Researcher: The target is a dihydrodipicolinate synthase family protein from Lactobacillales, and the sequence may be only one domain of it. The binder is a 78-residue miniprotein.

Target: MDLTNATIITAMVTPFQESGEIDFDKLPQLVDYLLANHTEGVILAGTTGESPTLTHEEELQLFQRIIELIDGRIPIICGVGTNDTRDSVAFVKELATIAGIDAVLAVVPYYNKPNQEGMYQHFKTIAEASELPIILYNVPGRPAACLEVETTLRLAQLEKIVAIKE
Starting binder: GDSRRLYDRYYREARRLLERLRAKFERYLARNGPRRSRPIIVAFDGDSDFERAERIFDRFLERGFPPFPLLIDFEVPR

What does the site look like?

Modeller: It centres on target strands at Ile8 to Ala11 and Ala163 to Lys165, flanked by helical residues around Leu30 to Leu34 and Val149 to Gln157. Most of it is greasy, with charges at Glu150, Lys165 and Glu166. The binder lays two strands against the target's strands, with helices alongside. Structures and outcomes here are all computed: presumably reasonable guesses from a prediction model, not measurements.

Researcher: Start with helix 1 and the first strand region. What do leucine in place of Tyr11, tyrosine in place of Arg36 and histidine in place of Phe44 do?

Modeller: The modelled interface deteriorates badly, so the parent stays. Tyr11 rests on the target's Ile8, while Leu11 has only weak contacts. Arg36 hydrogen-bonds to the backbone of Ala156, and Tyr36 finds no lasting partner. Position 44 sits at the margin either way. The binder also docks differently, so no single mutation can be blamed.

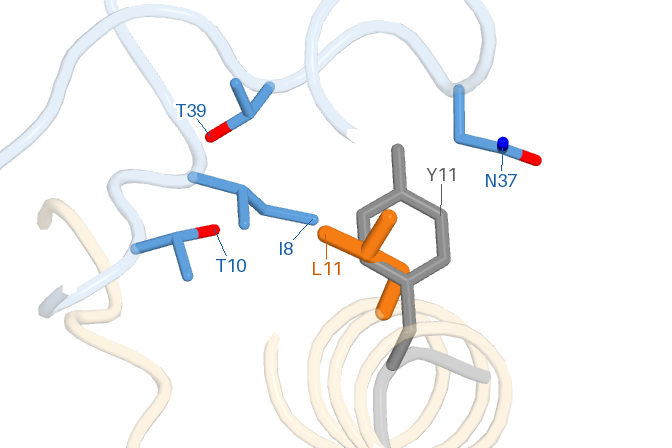
Leucine (orange) in place of Tyr11 (gray), near the target's Ile8, Thr10, Asn37 and Thr39 (blue). The close-ups each come from a single predicted structure, whose polar contacts are dashed; the description keeps to bonds found in a majority of the models.

Researcher: Next, tyrosine in place of Arg52 in helix 2, with histidine in place of Leu71 and glutamate in place of Ile72, both in strand 2?

Modeller: This variant is a far poorer predicted binder, and the model settles on no reliable placement for it. In the parent, Ile72 nestles against the target's Ile9, Ile43 and Lys165, and Leu71 against Ile8. A charged glutamate and a polar histidine probably suit those greasy neighbours poorly, though the three mutations can't be separated.

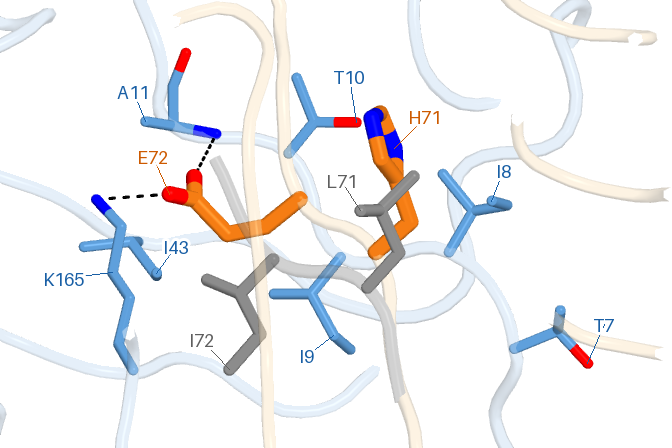
Glutamate in place of Ile72 and histidine in place of Leu71, near the target's Ile8, Ile9, Ile43 and Lys165.

Researcher: From the same parent, valine in place of Ile40 in strand 1, alanine in place of Arg52 and isoleucine in place of Phe68 in strand 2?

Modeller: The interface deteriorates, and the variant is dropped. Val40 only grazes Ala156 and its neighbours, and Ala52 loses Arg52's contacts with the target's Pro140 and Glu166. Ile68 still covers Thr4, as Phe68 did. Smaller side chains at 40 and 52 may leave the surface less well covered.

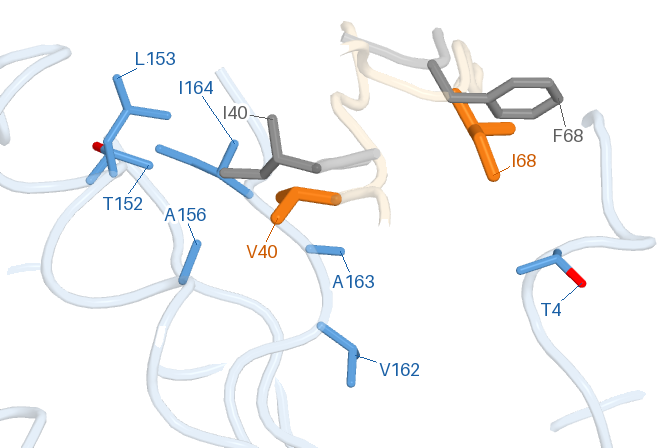
Valine in place of Ile40 and isoleucine in place of Phe68, near the target's Thr4, Ala156 and Ala163.

Researcher: And glutamate in place of Asp73, alone, in strand 2?

Modeller: It is a far poorer predicted binder. Glu73 keeps the salt bridge to the target's Lys165, but the backbone pairing with Ile9 disappears and the whole pose shifts. The charge is unchanged, so the longer side chain is the likelier culprit.

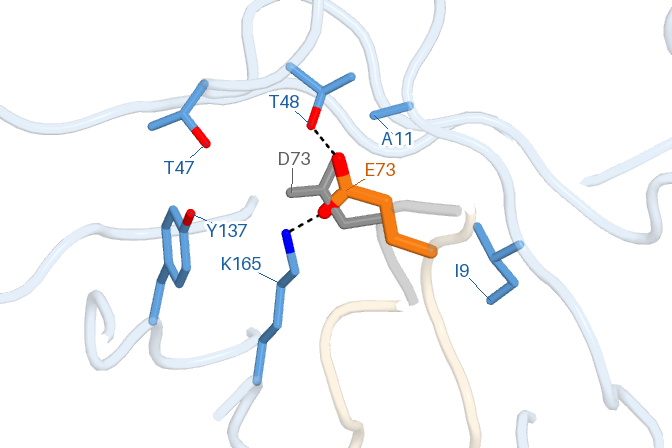
Glutamate in place of Asp73, near the target's Ile9, Ala11 and Lys165.

Researcher: What about leucine in place of Arg63, in helix 2?

Modeller: The interface deteriorates, so Arg63 stays. Leu63 touches the target's Val149, Glu150 and Leu153, more residues than Arg63 did, but it cannot form the arginine's salt bridge with Glu150. That lost charge pairing may matter, although Arg59 picks up a salt bridge to the same glutamate.

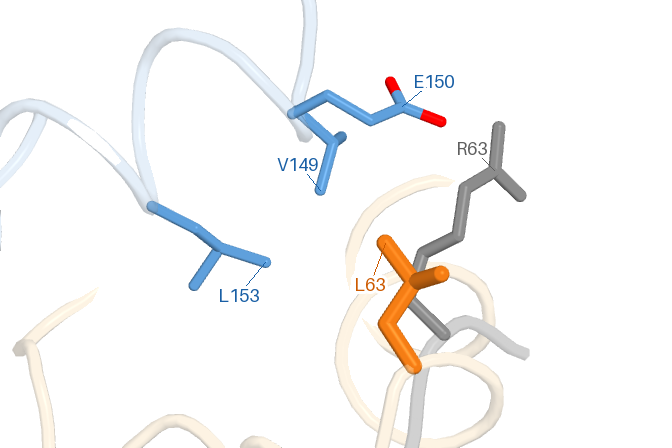
Leucine in place of Arg63, near the target's Val149, Glu150 and Leu153.

Researcher: Try tyrosine in place of Arg38, in the loop before strand 1, serine in place of Arg63 and valine in place of Ile72.

Modeller: This too is a poorer predicted binder, and the parent holds. Tyr38 swaps a hydrogen bond to the backbone of Ile161 for contact with Val162. Ser63 has no charge to offer Glu150, and Val72 reaches only Ile9, losing Ile43 and Lys165. Each change gives something up, and their shares are unknown.

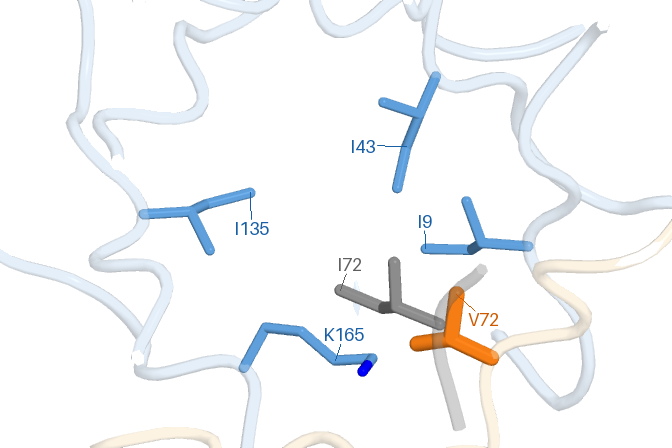
Valine in place of Ile72, near the target's Ile9, Ile43 and Lys165.

Researcher: Aspartate in place of Arg4 at the start of helix 1, glutamine in place of Ile40 and threonine in place of Asp73?

Modeller: The modelled interface deteriorates sharply. Asp4 trades a hydrogen bond with the target's Asn37 for one with Tyr33. Gln40 loses the packing on Ala156. Thr73 keeps the backbone pairing with Ile9 and adds Ala11, but has no charge for Lys165. Polar glutamine is probably a poor match for the greasy patch near position 40.

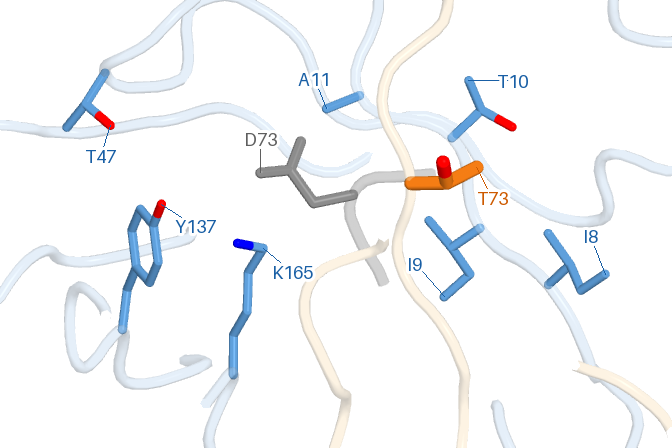
Threonine in place of Asp73, near the target's Ile9, Ala11 and Lys165.

Researcher: Still from the starting binder: phenylalanine in place of Ile40, tryptophan in place of Arg52 and tryptophan in place of Val76, near the tail?

Modeller: The interface improves, and this variant becomes the parent. Phe40 spreads over the target's Thr152, Ala156, Ile161, Val162, Ala163 and Ile164, where Ile40 met only Ala156. Trp52 keeps Glu166 but drops Pro140, and Trp76 merely grazes Tyr33. The large aromatic at 40 is the likeliest source of the gain, though this variant alone doesn't prove it.

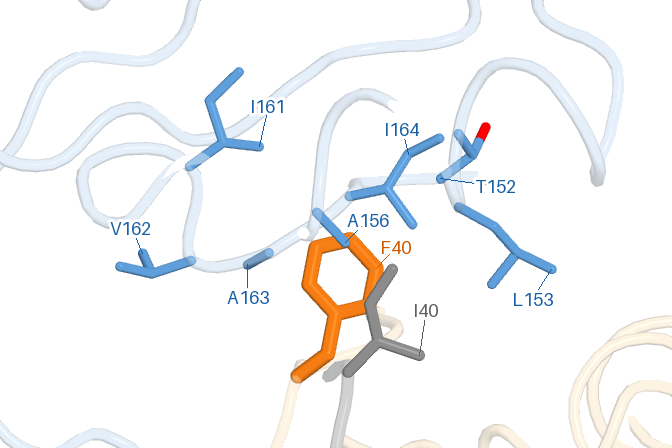
Phenylalanine in place of Ile40, near the target's Thr152, Ala156, Val162, Ala163 and Ile164.

Researcher: On that new parent, glutamine in place of Glu75, in the loop after strand 2?

Modeller: The prediction is essentially unchanged, so the mutation isn't carried forward. Gln75 keeps the contact with the target's Leu34 and loses the one with Thr10. Charge at this position seems to count for little.

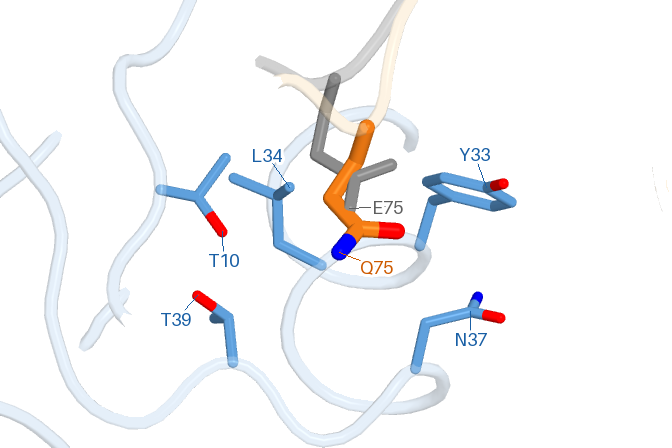
Glutamine in place of Glu75, near the target's Thr10, Tyr33 and Leu34.

Researcher: And arginine in place of Trp52, restoring the original residue?

Modeller: That is a better predicted binder, and it becomes the parent. Trp52 rests on the target's Glu166; Arg52 does so too, adds a salt bridge to it and reaches Asn138. A positive charge beside a glutamate is a natural match. Phe40 and Trp76 remain.

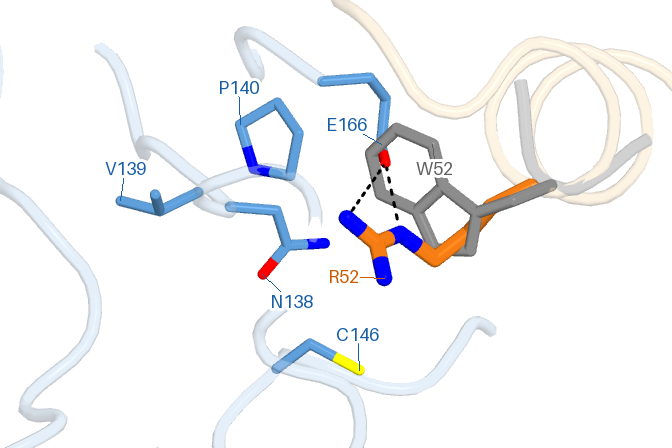
Arginine in place of Trp52, near the target's Asn138, Pro140, Cys146 and Glu166.

Researcher: Isoleucine in place of Phe44, serine in place of Asp45 just after strand 1, and glutamine in place of Glu75?

Modeller: The outcome is level with the parent, which stays. Phe44 had little contact to lose. Ser45 replaces a salt bridge to the target's Lys165 with a hydrogen bond, while the binder's Asp47 gains a salt bridge to that lysine, perhaps compensating. Gln75 pairs through its backbone with Ile9.

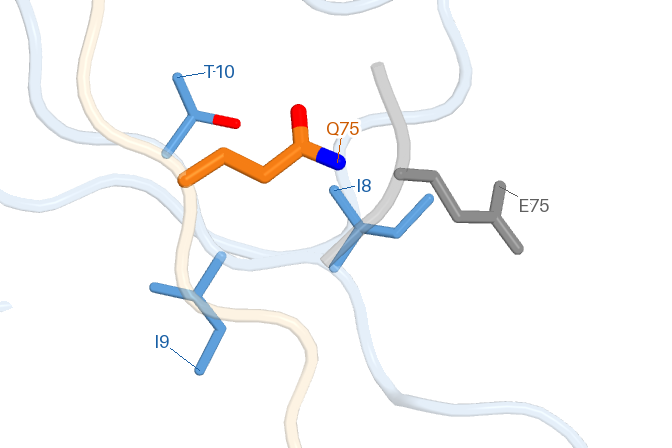
Glutamine in place of Glu75, near the target's Ile8, Ile9 and Thr10.

Researcher: Proline in place of Arg55, inside helix 2?

Modeller: The interface deteriorates. Arg55 itself only grazes the target's Val149, so the direct loss is small. But proline tends to disrupt helices, and Arg52, on the same helix, loses its salt bridge with Glu166. A disturbed helix is a plausible cause.

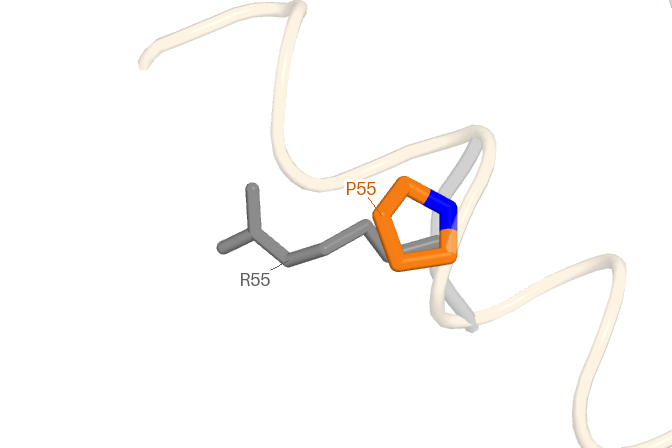
Proline in place of Arg55, with no target residue close enough to be drawn.

Researcher: Tyrosine in place of Ala43 in strand 1, lysine in place of Phe60 in helix 2 and glutamate in place of Pro77 near the tail?

Modeller: It is a far poorer predicted binder, with no dependable pose. In the parent, Ala43 pairs by backbone with the target's Ile164 and Glu166, Phe60 covers Thr152, Leu153 and Ala156, and Pro77 meets Leu30. Putting a charged lysine where Phe60 meets greasy residues probably hurts, but the mutations aren't separated.

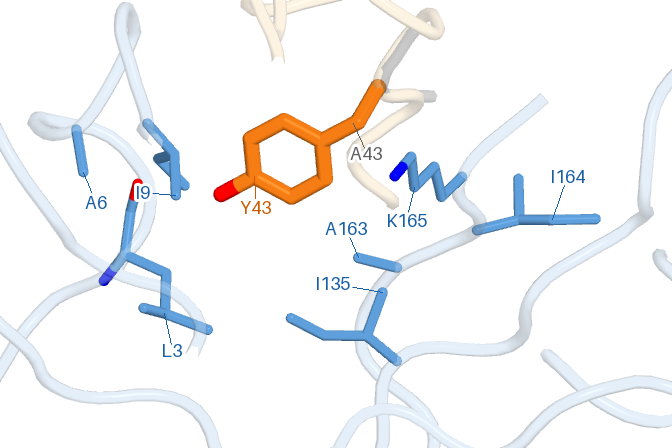
Tyrosine in place of Ala43, near the target's Ile9, Ala163, Ile164 and Lys165.

Researcher: Threonine in place of Arg38, alanine in place of Pro39 and leucine in place of Arg59, in helix 2?

Modeller: The modelled interface deteriorates heavily, and the parent stands. Thr38 loses Arg38's contacts with the target's Met1 and Asp2, and Ala39 loses Thr4. Leu59 still covers Val149 and Leu153 but, being uncharged, gives up the salt bridge with Glu150. Any of these losses could contribute.

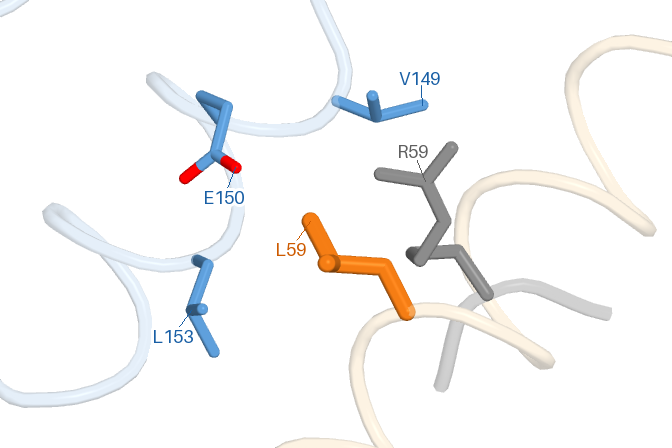
Leucine in place of Arg59, near the target's Val149, Glu150 and Leu153.

Researcher: Tyrosine in place of Leu18 and glutamine in place of Leu29, both in helix 1, with leucine in place of Pro66 at strand 2?

Modeller: The interface improves, and all three mutations join the parent. Tyr18 now covers the target's Thr7, which Leu18 didn't reach. Positions 29 and 66 have no lasting target contact before or after. Arg38, unmutated, turns to the backbone of Ala156, Gln157 and Leu158. The larger Tyr18 may help, but the credit remains shared.

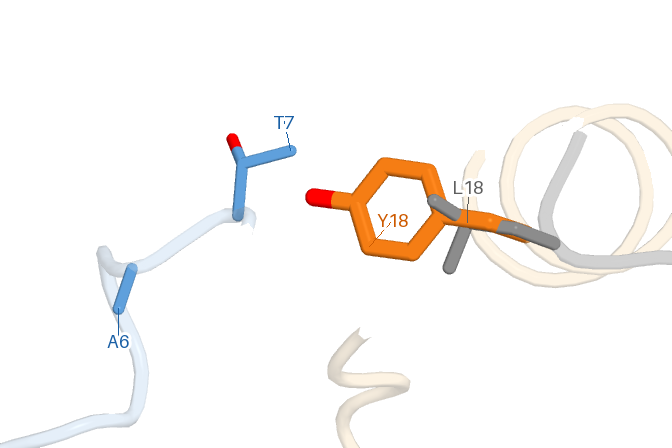
Tyrosine in place of Leu18, near the target's Ala6 and Thr7.

Researcher: Tryptophan in place of Phe40, alanine in place of Arg59 and tyrosine in place of Phe60?

Modeller: This is a much poorer predicted binder. Trp40 touches the same target residues as Phe40, and Tyr60 even gains a hydrogen bond with Glu166, so neither explains the drop. Ala59 loses the salt bridge with Glu150 and most of its packing, which may be part of the cause.

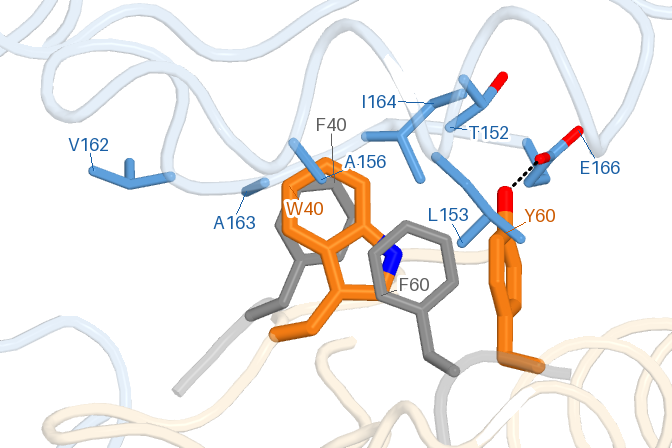
Tryptophan in place of Phe40 and tyrosine in place of Phe60, near the target's Thr152, Leu153, Ala156 and Glu166.

Researcher: Leucine in place of Phe40, alone?

Modeller: The interface deteriorates greatly. Leu40 keeps Ala156 and Val162 but loses Thr152, Ile161, Ala163 and Ile164. Leucine is smaller and not aromatic, so it probably covers too little of this patch.

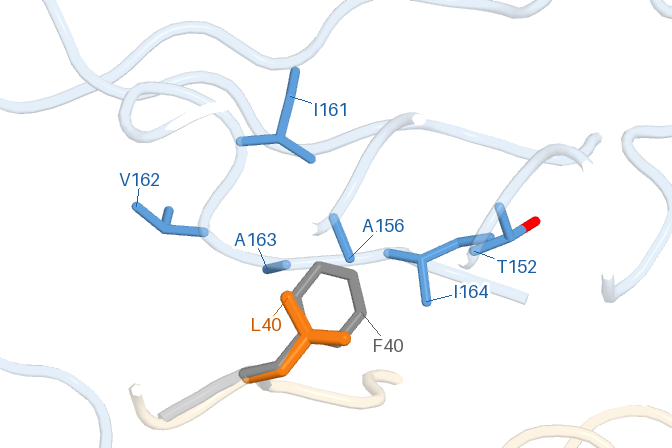
Leucine in place of Phe40, near the target's Thr152, Ala156, Ile161, Ala163 and Ile164.

Researcher: Which design ends up best overall?

Modeller: The parent of that last variant, predicted to be far better than the starting binder. It carries Tyr18, Gln29, Phe40, Leu66 and Trp76.

Best design: GDSRRLYDRYYREARRLYERLRAKFERYQARNGPRRSRPFIVAFDGDSDFERAERIFDRFLERGFLPFPLLIDFEWPR

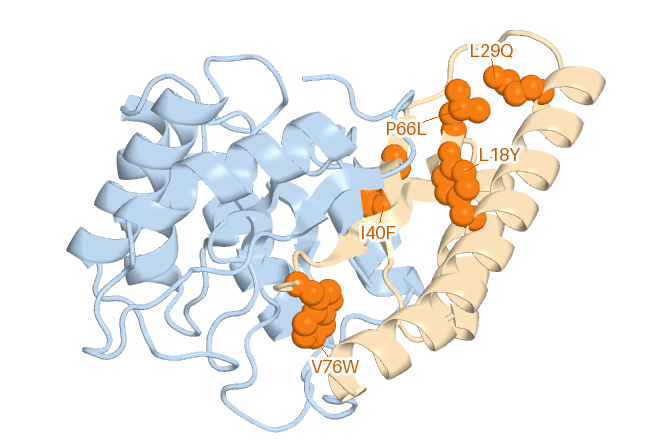
The whole complex, with the target pale blue, the binder pale orange and side chains that differ from the start as orange spheres.

Researcher: What does this target want from a binder?

Modeller: At position 40, the predictions favor phenylalanine over the target's Ala156 to Ile164 patch. Leucine alone is much poorer, and valine, glutamine and tryptophan appear only in losing combinations.

In helix 2, they favor arginines facing acidic residues: Arg52 at Glu166, Arg63 at Glu150 and probably Arg59, also at Glu150. Tryptophan at 52 and leucine at 63 are each poorer alone; position 59 changed only alongside others. Proline at 55 is best avoided.

In strand 2, Asp73 is favored over the longer glutamate, while greasy Leu71 and Ile72 suit the target's Ile8, Ile9 and Ile43. The case against polar replacements there rests on combined mutations, as does the case for keeping Ala43, Phe60 and Arg38.

Position 75 accepts glutamate or glutamine. Tyr18 looks useful, but its share, like that of Trp76, is unresolved.